# Designing an antibody Fv against a Cryptosporangium CASTOR ACT domain-containing protein

Target sequence: MSTFVPQKLHLRPDLFAIERHDSEDIVGSADWVALVRAPQGLTVIRTVADAADGWRAFQGQSSHELDVPGMLLSILAPLGEAGLPVFAASTYDADLVLVPASHAEKAATVLSTAGHEVHEDRDHHESL

Starting Fv: VH: EVTLKESGPALVKPTQTLTLTCTFSGFSLADNMGAAGWIRQPPGKALEWLANIYTDDNKYYNPSLKNRLTISKDTSKNQVVLTMTNMDPVDTATYYCARAESVQFDVWGQGTMVTVSS VL: DIQMTQSPSSLSASVGDRVTITCLASEDSDVLLAWYQQKPGKAPKLLIYADDKLQSGVPSRFSGSGSGTDYTLTISSLQPEDFATYYCQQHTIKSLTFGGGTKVEIK

Predicted structure:
């Protein structure tokens, strides 16, 4: 019984914030990556330069078929088993799965152990 | 039910190369393996990790032994193989294979005792 | 590489005692920590995974705790079948390291 869908996942170098906004003024800015309108307000996922409680994201390789069963589950289930908080936003081409930045390395270990191919997308402006 | 079985020689002479095979039953390496690894335990001593191999064929080795170790998988035979070169009497140990489906090693083989002597 | 210092190396306790075993990681590297039980002549058995999660089929008297560099296995009320050696093990994408082990003996 093989319901697991192994994927190539990229740990993005960006730091993200997950916010709730009362207005849609953010729509015009360049730093958001997801906007979800809900009855309680606008949910915003946006890149930030620094945040104490920020998030890092794993992004899947593109998928051409929206109806492939188990793609998001295959990412979320191992993270949940490991007790990691997650936030997900699916796009037409891939899933964006966010974990607390402080646990990004633990999340990468979990996903790799589950059978995913995990790559860290470092932007090489980082000093050592 | 997933089971693992180690096989290989019980006796190896110093300087020879040890080859150990871990055969999986109740699970196909062709589909999804997570991580498989090898761990050894000298008599009366602590567990020592040797190597891991992942579904994507990435491999990682204990740094103190990496020059002597090679791990590989053969999905057609449903096997994971460890090769350890230049065996020495201090390498006498029980060798285990183990599998981590999602997080950590939840299935272990019974172990195979390897004695290194002249 | 991360080293795991496990203490004590051995202990003696009576049935019903609360037993605490510790592991110290050489650095805080956001590791996954596991605890294994091993009886003589047997393969290790996973007790605790992902720091504090109880493996299926393991009695609830076992618990894991800790974070960063300090990790603890607790047996709340020691039973005769808990006579074994216990190992912690850290897991990162690139390496796994076992602690030196703690032999638990019944008085």
């Amino acid at each position: 019984m093989s319901t697991f869908v192994p994927q190539k996942l990229h740990l993005r170098p960006d730091l993200f914030a997950i916010e709730r906004h009362d207005s849609e003024d953010i729509v015009g800015s360049a730093d958001w990556v997801a906007l979800v309108r809900a009855p309680q307000g606008l949910t915003v996922i946006r890149t930030v330069a620094d945040a104490a409680d920020g998030w890092r994201a794993f992004q899947g390789q593109s998928s051409h078929e929206l109806d492939v069963p188990g793609m998001l589950l295959s990412i979320l289930a191992p993270l949940g088993e490991a007790g990691l908080p997650v936030f997900a936003a699916s796009t037409y081409d891939a899933d964006l799965v966010l974990v607390p930045a402080s646990h990004a390395e633990k999340a990468a270990t979990v996903l790799s152990t589950a059978g995913h191919e995990v790559h860290e997308d470092r932007d090489h402006h980082e000093s050592l | 039910e997933v089971t693992l079985k180690e096989s290989g020689p019980a006796l190896v002479k110093p300087t020879q190369t040890l080859t150990l095979t871990c055969t999986f039953s109740g699970f196909s390496l062709a589909d999804n393996m997570g991580a498989a690894g090898w761990i050894r335990q000298p008599p009366g001593k602590a567990l020592e990790w040797l190597a891991n191999i992942y579904t994507d064929d990435n491999k990682y080795y204990n740094p103190s032994l990496k020059n002597r170790l090679t791990i590989s998988k053969d999905t057609s035979k449903n096997q994971v193989v460890l090769t350890m070169t230049n065996m020495d009497p201090v390498d006498t140990a029980t060798y285990y294979c183990a599998r981590a489906e999602s997080v950590q090693f939840d299935v272990w083989g019974q172990g195979t005792m390897v004695t290194v002597s002249s | 590489d991360i080293q795991m210092t496990q203490s004590p190396s051995s202990l003696s306790a009576s049935v019903g005692d609360r037993v605490t075993i510790t592991c110290l990681a050489s650095e805080d590297s956001d590791v996954l920590l596991a605890w294994y039980q091993q009886k003589p002549g047997k393969a290790p058995k996973l007790l605790i995974y992902a720091d504090d999660k109880l493996q299926s089929g393991v009695p609830s008297r076992f618990s894991g705790s800790g974070s960063g560099t300090d990790y603890t296995l607790t047996i709340s009320s020691l039973q005769p079948e808990d006579f074994a050696t216990y190992y912690c093990q850290q897991h990162t994408i690139k390496s796994l390291t076992f602690g030196g082990g703690t032999k638990v003996e019944i008085k």

The site on this CASTOR ACT domain-containing protein centred on the helix from A104 to A114, flanked by H103, G115 and E117, with F4, E81 and A82 nearby. Binder residues carry HC (heavy chain) or LC (light chain), and unprefixed residues are the target's. Numbering is sequential along each chain.

At the start, the light chain covered much of the helix, with LC L32 against K106, T109 and V110, and LC D51 in a salt bridge with K106. CDR-H2 met the helix's far end. The structures and binding effects below are all model predictions, untested by experiment.

## Design 1: LC I93R

LC I93R outperformed the starting Fv in silico. In CDR-L3, the isoleucine had rested against S112 and hydrogen-bonded to T109 through its backbone. Arginine kept both contacts, packed against T109 and reached the backbone of V118 with a hydrogen bond, although LC H91 lost touch with T113. A long hydrogen-bond donor probably suited this polar surface better. This became the parent sequence.

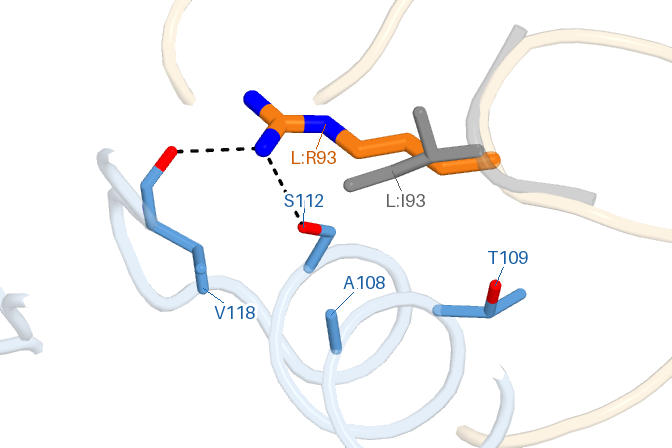
LC I93R, with the old side chain in gray, the new one in orange, and target residues A108, T109, S112 and V118 in blue. Each close-up shows one of several predicted models, with close polar atoms joined by dashes; the text follows the consensus of the predictions, so the two can differ.

## Design 2: LC L32D + LC R93T

This pair underperformed the parent sequence by a wide margin in silico. The variant could not be placed reliably, so its contacts were unknown. Putting a charge where the CDR-L1 leucine had covered K106, T109 and V110 may have been costly, as may losing arginine's reach.

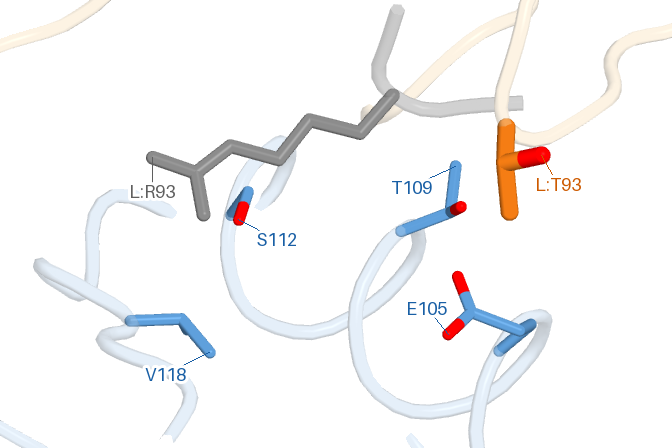
LC R93T, with the variant laid onto the parent's pose, near E105, T109, S112 and V118.

## Design 3: LC T92N

With LC T92N, predicted performance was essentially unchanged. Threonine and asparagine both only grazed T109, suggesting that this CDR-L3 side chain contributed little. The substitution was not kept.

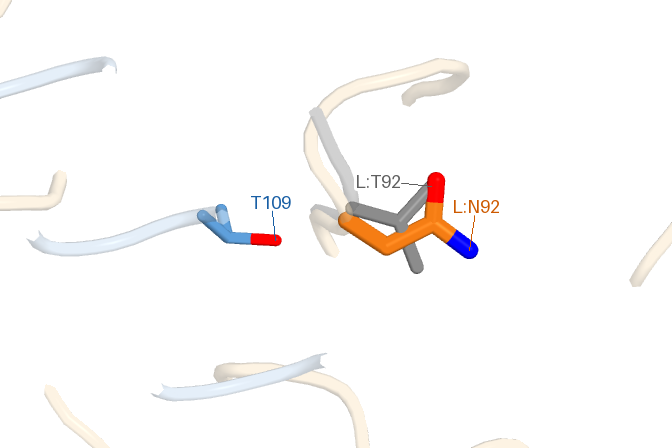
LC T92N beside T109.

## Design 4: HC D56N + LC H91Q

Together, these substitutions outperformed the parent sequence in silico. HC D56 in CDR-H2 had lain against E117, acid beside acid, whereas asparagine hydrogen-bonded to the backbone of H116. In CDR-L3, LC Q91 contacted T109 as histidine had. Relief of charge repulsion was a plausible explanation, but neither substitution was tested alone. Both were carried forward.

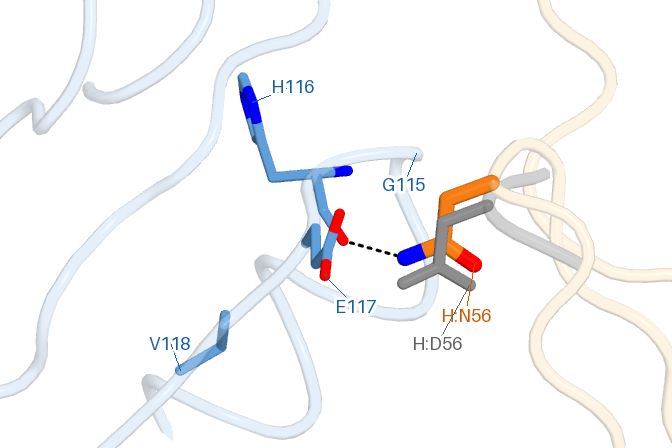
HC D56N with G115, H116, E117 and V118.

## Design 5: HC Y54H

In silico, HC Y54H outperformed its parent. The CDR-H2 tyrosine had leaned on S112 and T113; histidine stayed against S112 and hydrogen-bonded to its backbone. Nearby, HC G34 gained a backbone-to-backbone hydrogen bond with A114, and HC T55 settled against F4 and G115. The smaller ring may have let both heavy-chain loops sit closer. The substitution joined the parent sequence.

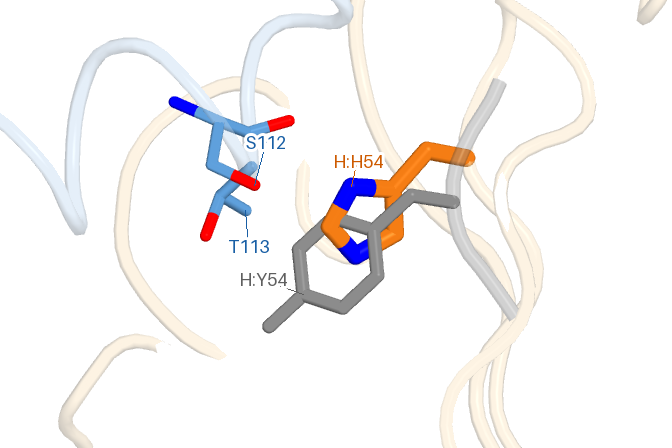
HC Y54H beside S112 and T113.

## Design 6: LC Y49K

The framework substitution LC Y49K roughly matched the parent sequence in silico and was not kept. A salt bridge to E81 replaced tyrosine's hydrogen bond and packing there. HC S102 also gained a hydrogen bond to E81, and LC D30 a salt bridge to K106, but HC E101 came close to the like-charged E81. The gains and costs may have cancelled.

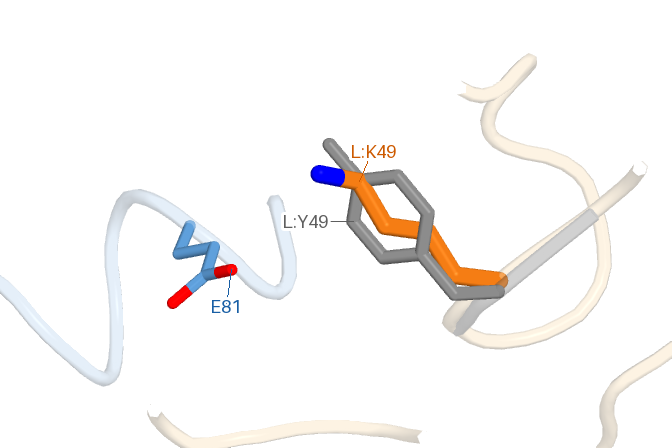
LC Y49K beside E81.

## Design 7: HC S102R + LC D30S

This combination heavily underperformed in silico. LC D30 in CDR-L1 had hydrogen-bonded to H103 and the K106 backbone while touching both residues and E105. Serine only brushed E105 and K106, and LC L32 lost V110. In CDR-H3, HC S102R exchanged contact with P78 for E81. Aspartate often suits the exposed backbone amides at the start of a helix, so its removal was a likely cost, though the arginine could also have contributed.

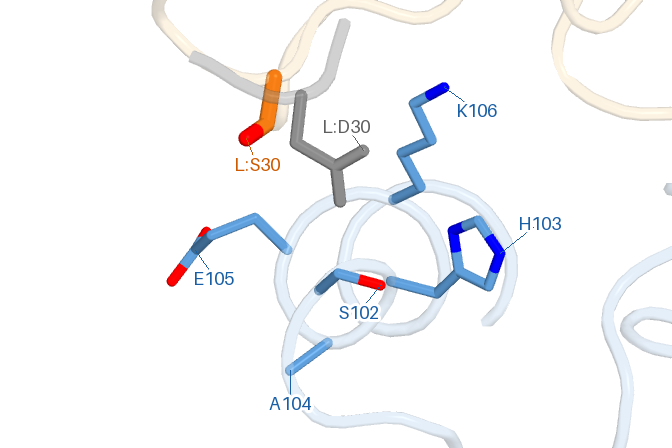
LC D30S with the target stretch from S102 to K106.

## Design 8: HC G34D

HC G34D underperformed the parent sequence in silico. The CDR-H1 glycine's backbone hydrogen bond with A114 gave way to simple packing, while HC T55 lost F4 and HC S102 lost P78. There was probably little room for a side chain where the two backbones met.

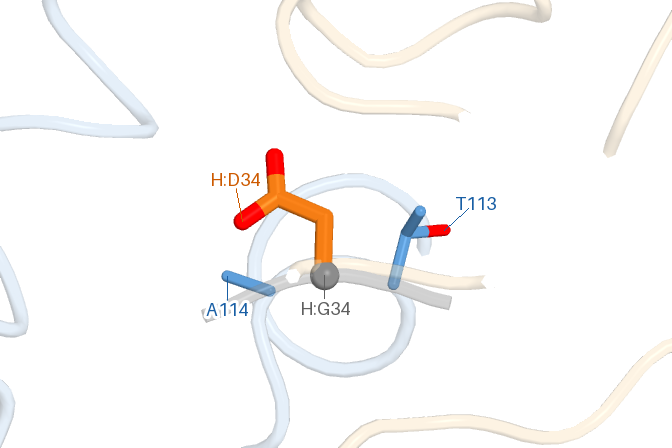
HC G34D near T113 and A114.

## Design 9: HC Y60S + LC L32V

Shortening these two side chains gave a design that underperformed in silico. HC Y60 in CDR-H2 had hydrogen-bonded to S112, but serine made no lasting contact. LC V32 retained K106 and T109 without reaching V110. CDR-H1 also rearranged: HC N32 took over F4, HC M33 left F4 and A114, and HC G34 lost its hydrogen bond. Lost reach at either position could have been responsible.

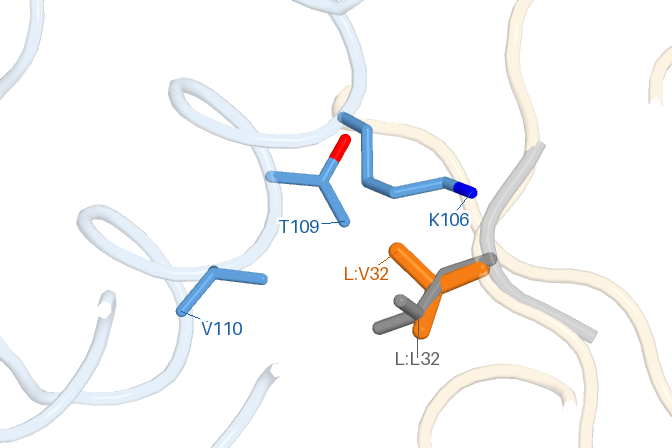
LC L32V with K106, T109 and V110.

## Design 10: LC R93H

On its own, LC R93H greatly underperformed the parent sequence in silico. In this parent, arginine formed salt bridges with E105 and E120 and lay along A108, T109 and S112. Histidine kept the backbone hydrogen bond to T109 but otherwise only touched and hydrogen-bonded to E120. HC T55, HC N56 and HC Y60 also lost contacts. Both length and positive charge appeared to matter here.

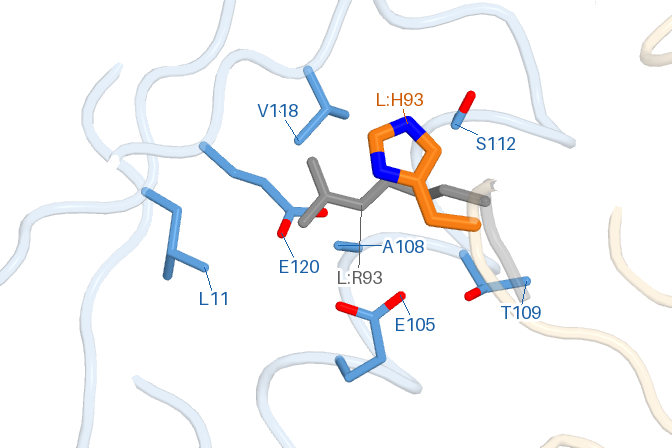
LC R93H among target residues including E105, A108, T109, S112 and E120.

## Design 11: HC G34N + HC Y60A

These two substitutions underperformed in silico. HC N34 touched T113 instead of bonding to A114, and HC A60 traded the S112 hydrogen bond for contact with L128. The pose shifted, moving the HC H54 hydrogen bond from S112 to A114 and separating HC M33 from F4 and A114. This fitted a preference for HC G34, although the tyrosine's loss confounded the comparison.

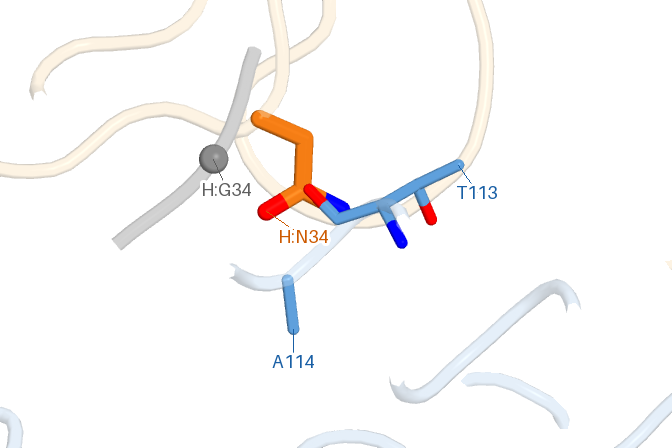
HC G34N near T113 and A114.

## Design 12: HC S102D + LC A50S

Against the parent sequence, this pair underperformed in silico. LC S50 in CDR-L2 kept alanine's contact with A82 and added a hydrogen bond to its backbone. HC S102D moved that position's contact from P78 to the acidic E81. HC N32 engaged F4 and A114 in place of HC M33 and HC G34. Charge repulsion or the CDR-H1 rearrangement may have outweighed the new bonds.

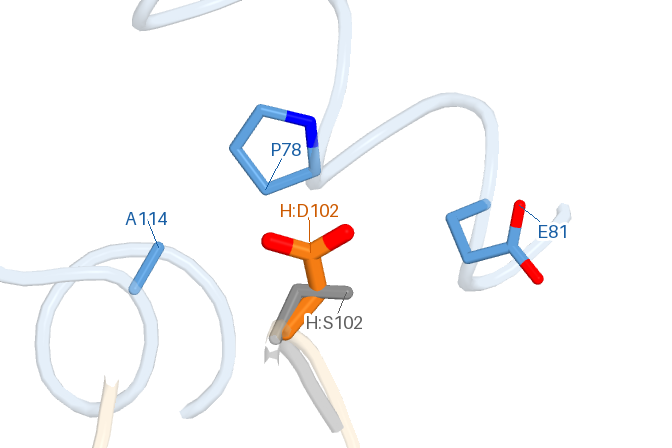
HC S102D with P78, E81 and A114.

## Design 13: HC N58Y

HC N58Y came out about level with the parent sequence in silico and was not kept. The CDR-H2 asparagine had hardly reached E117, whereas tyrosine packed against it and made a hydrogen bond. The contacts did not explain the lack of gain.

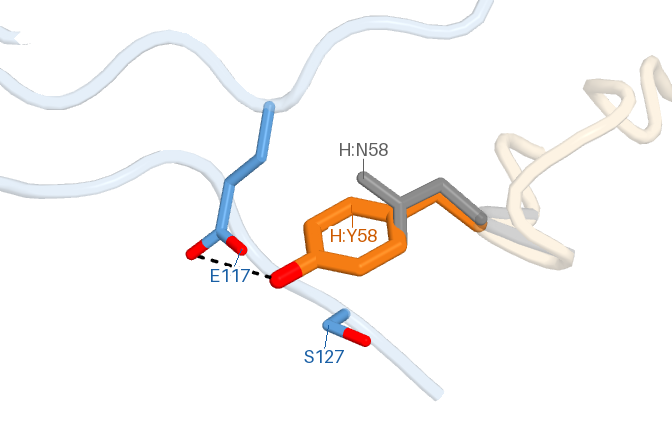
HC N58Y near E117 and S127.

## Design 14: HC H54Y + LC V31A

Restoring the tyrosine alongside LC V31A underperformed in silico. HC Y54 again rested on S112 and T113 without the backbone hydrogen bond, and HC N32 replaced HC M33 and HC G34 at F4 and A114. In CDR-L1, valine and alanine alike only skimmed K106, so the reversion was the likelier cause.

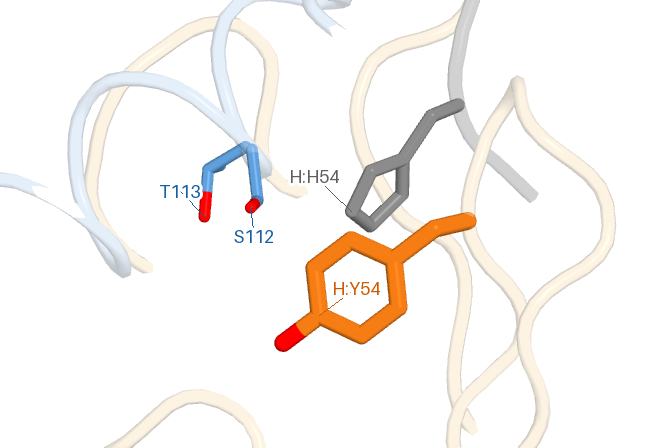
HC H54Y beside S112 and T113.

## Design 15: HC H54Y + LC T92S

Paired with LC T92S, the same reversion underperformed severely in silico. Tyrosine again lacked the bond to the S112 backbone; HC M33 and HC G34 lost A114, and HC T55 lost F4. LC S92, like threonine, scarcely met T109, so the contacts left unclear why this drop exceeded the previous one.

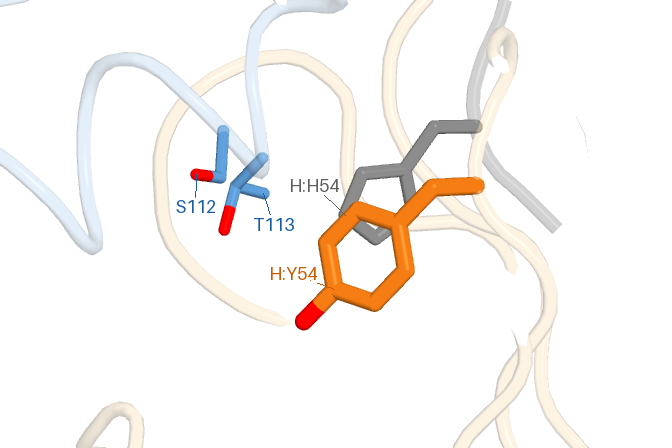
HC H54Y in the LC T92S variant, with S112 and T113.

## The resulting Fv

Design 5 was the best overall, carrying HC Y54H + HC D56N + LC H91Q + LC I93R. It far outperformed the starting Fv in silico, and its interface was predicted with confidence.

Final Fv: VH: EVTLKESGPALVKPTQTLTLTCTFSGFSLADNMGAAGWIRQPPGKALEWLANIHTNDNKYYNPSLKNRLTISKDTSKNQVVLTMTNMDPVDTATYYCARAESVQFDVWGQGTMVTVSS VL: DIQMTQSPSSLSASVGDRVTITCLASEDSDVLLAWYQQKPGKAPKLLIYADDKLQSGVPSRFSGSGSGTDYTLTISSLQPEDFATYYCQQQTRKSLTFGGGTKVEIK

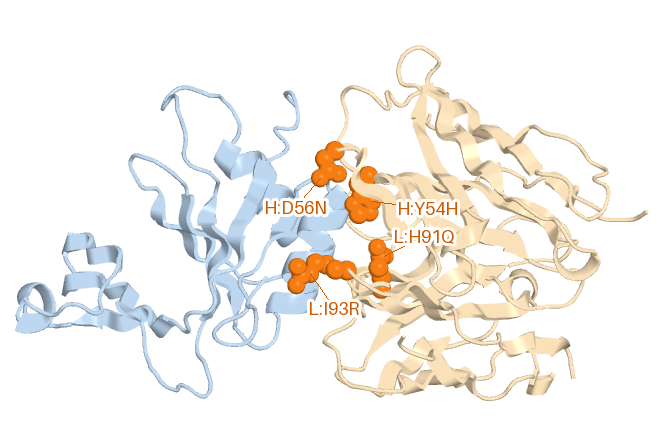
The final complex, with the target in pale blue, the binder in pale orange and the substituted side chains as orange spheres.

## What this target wants from a binder

The predictions favored a long, positive side chain at LC 93, reaching E105 and E120, and histidine over tyrosine at HC 54, bonding to the S112 backbone. Single substitutions supported both, along with glycine at HC 34 against the A114 backbone. Neutral amides at HC 56 and LC 91 were favored as a pair, and in the final model they hydrogen-bonded to the G115 and H116 backbones and to T113, respectively.

With less certainty, since the evidence came from paired substitutions, the predictions favored keeping LC D30 at the start of the helix, hydrophobic LC L32 against V110, HC Y60 within reach of S112, and small, neutral HC S102 near P78.

They argued against shortening the side chains that spanned the helix, crowding CDR-H1 at A114 and, more tentatively, placing acids beside E81 or E117. New polar contacts to those two glutamates were not enough to improve predicted binding.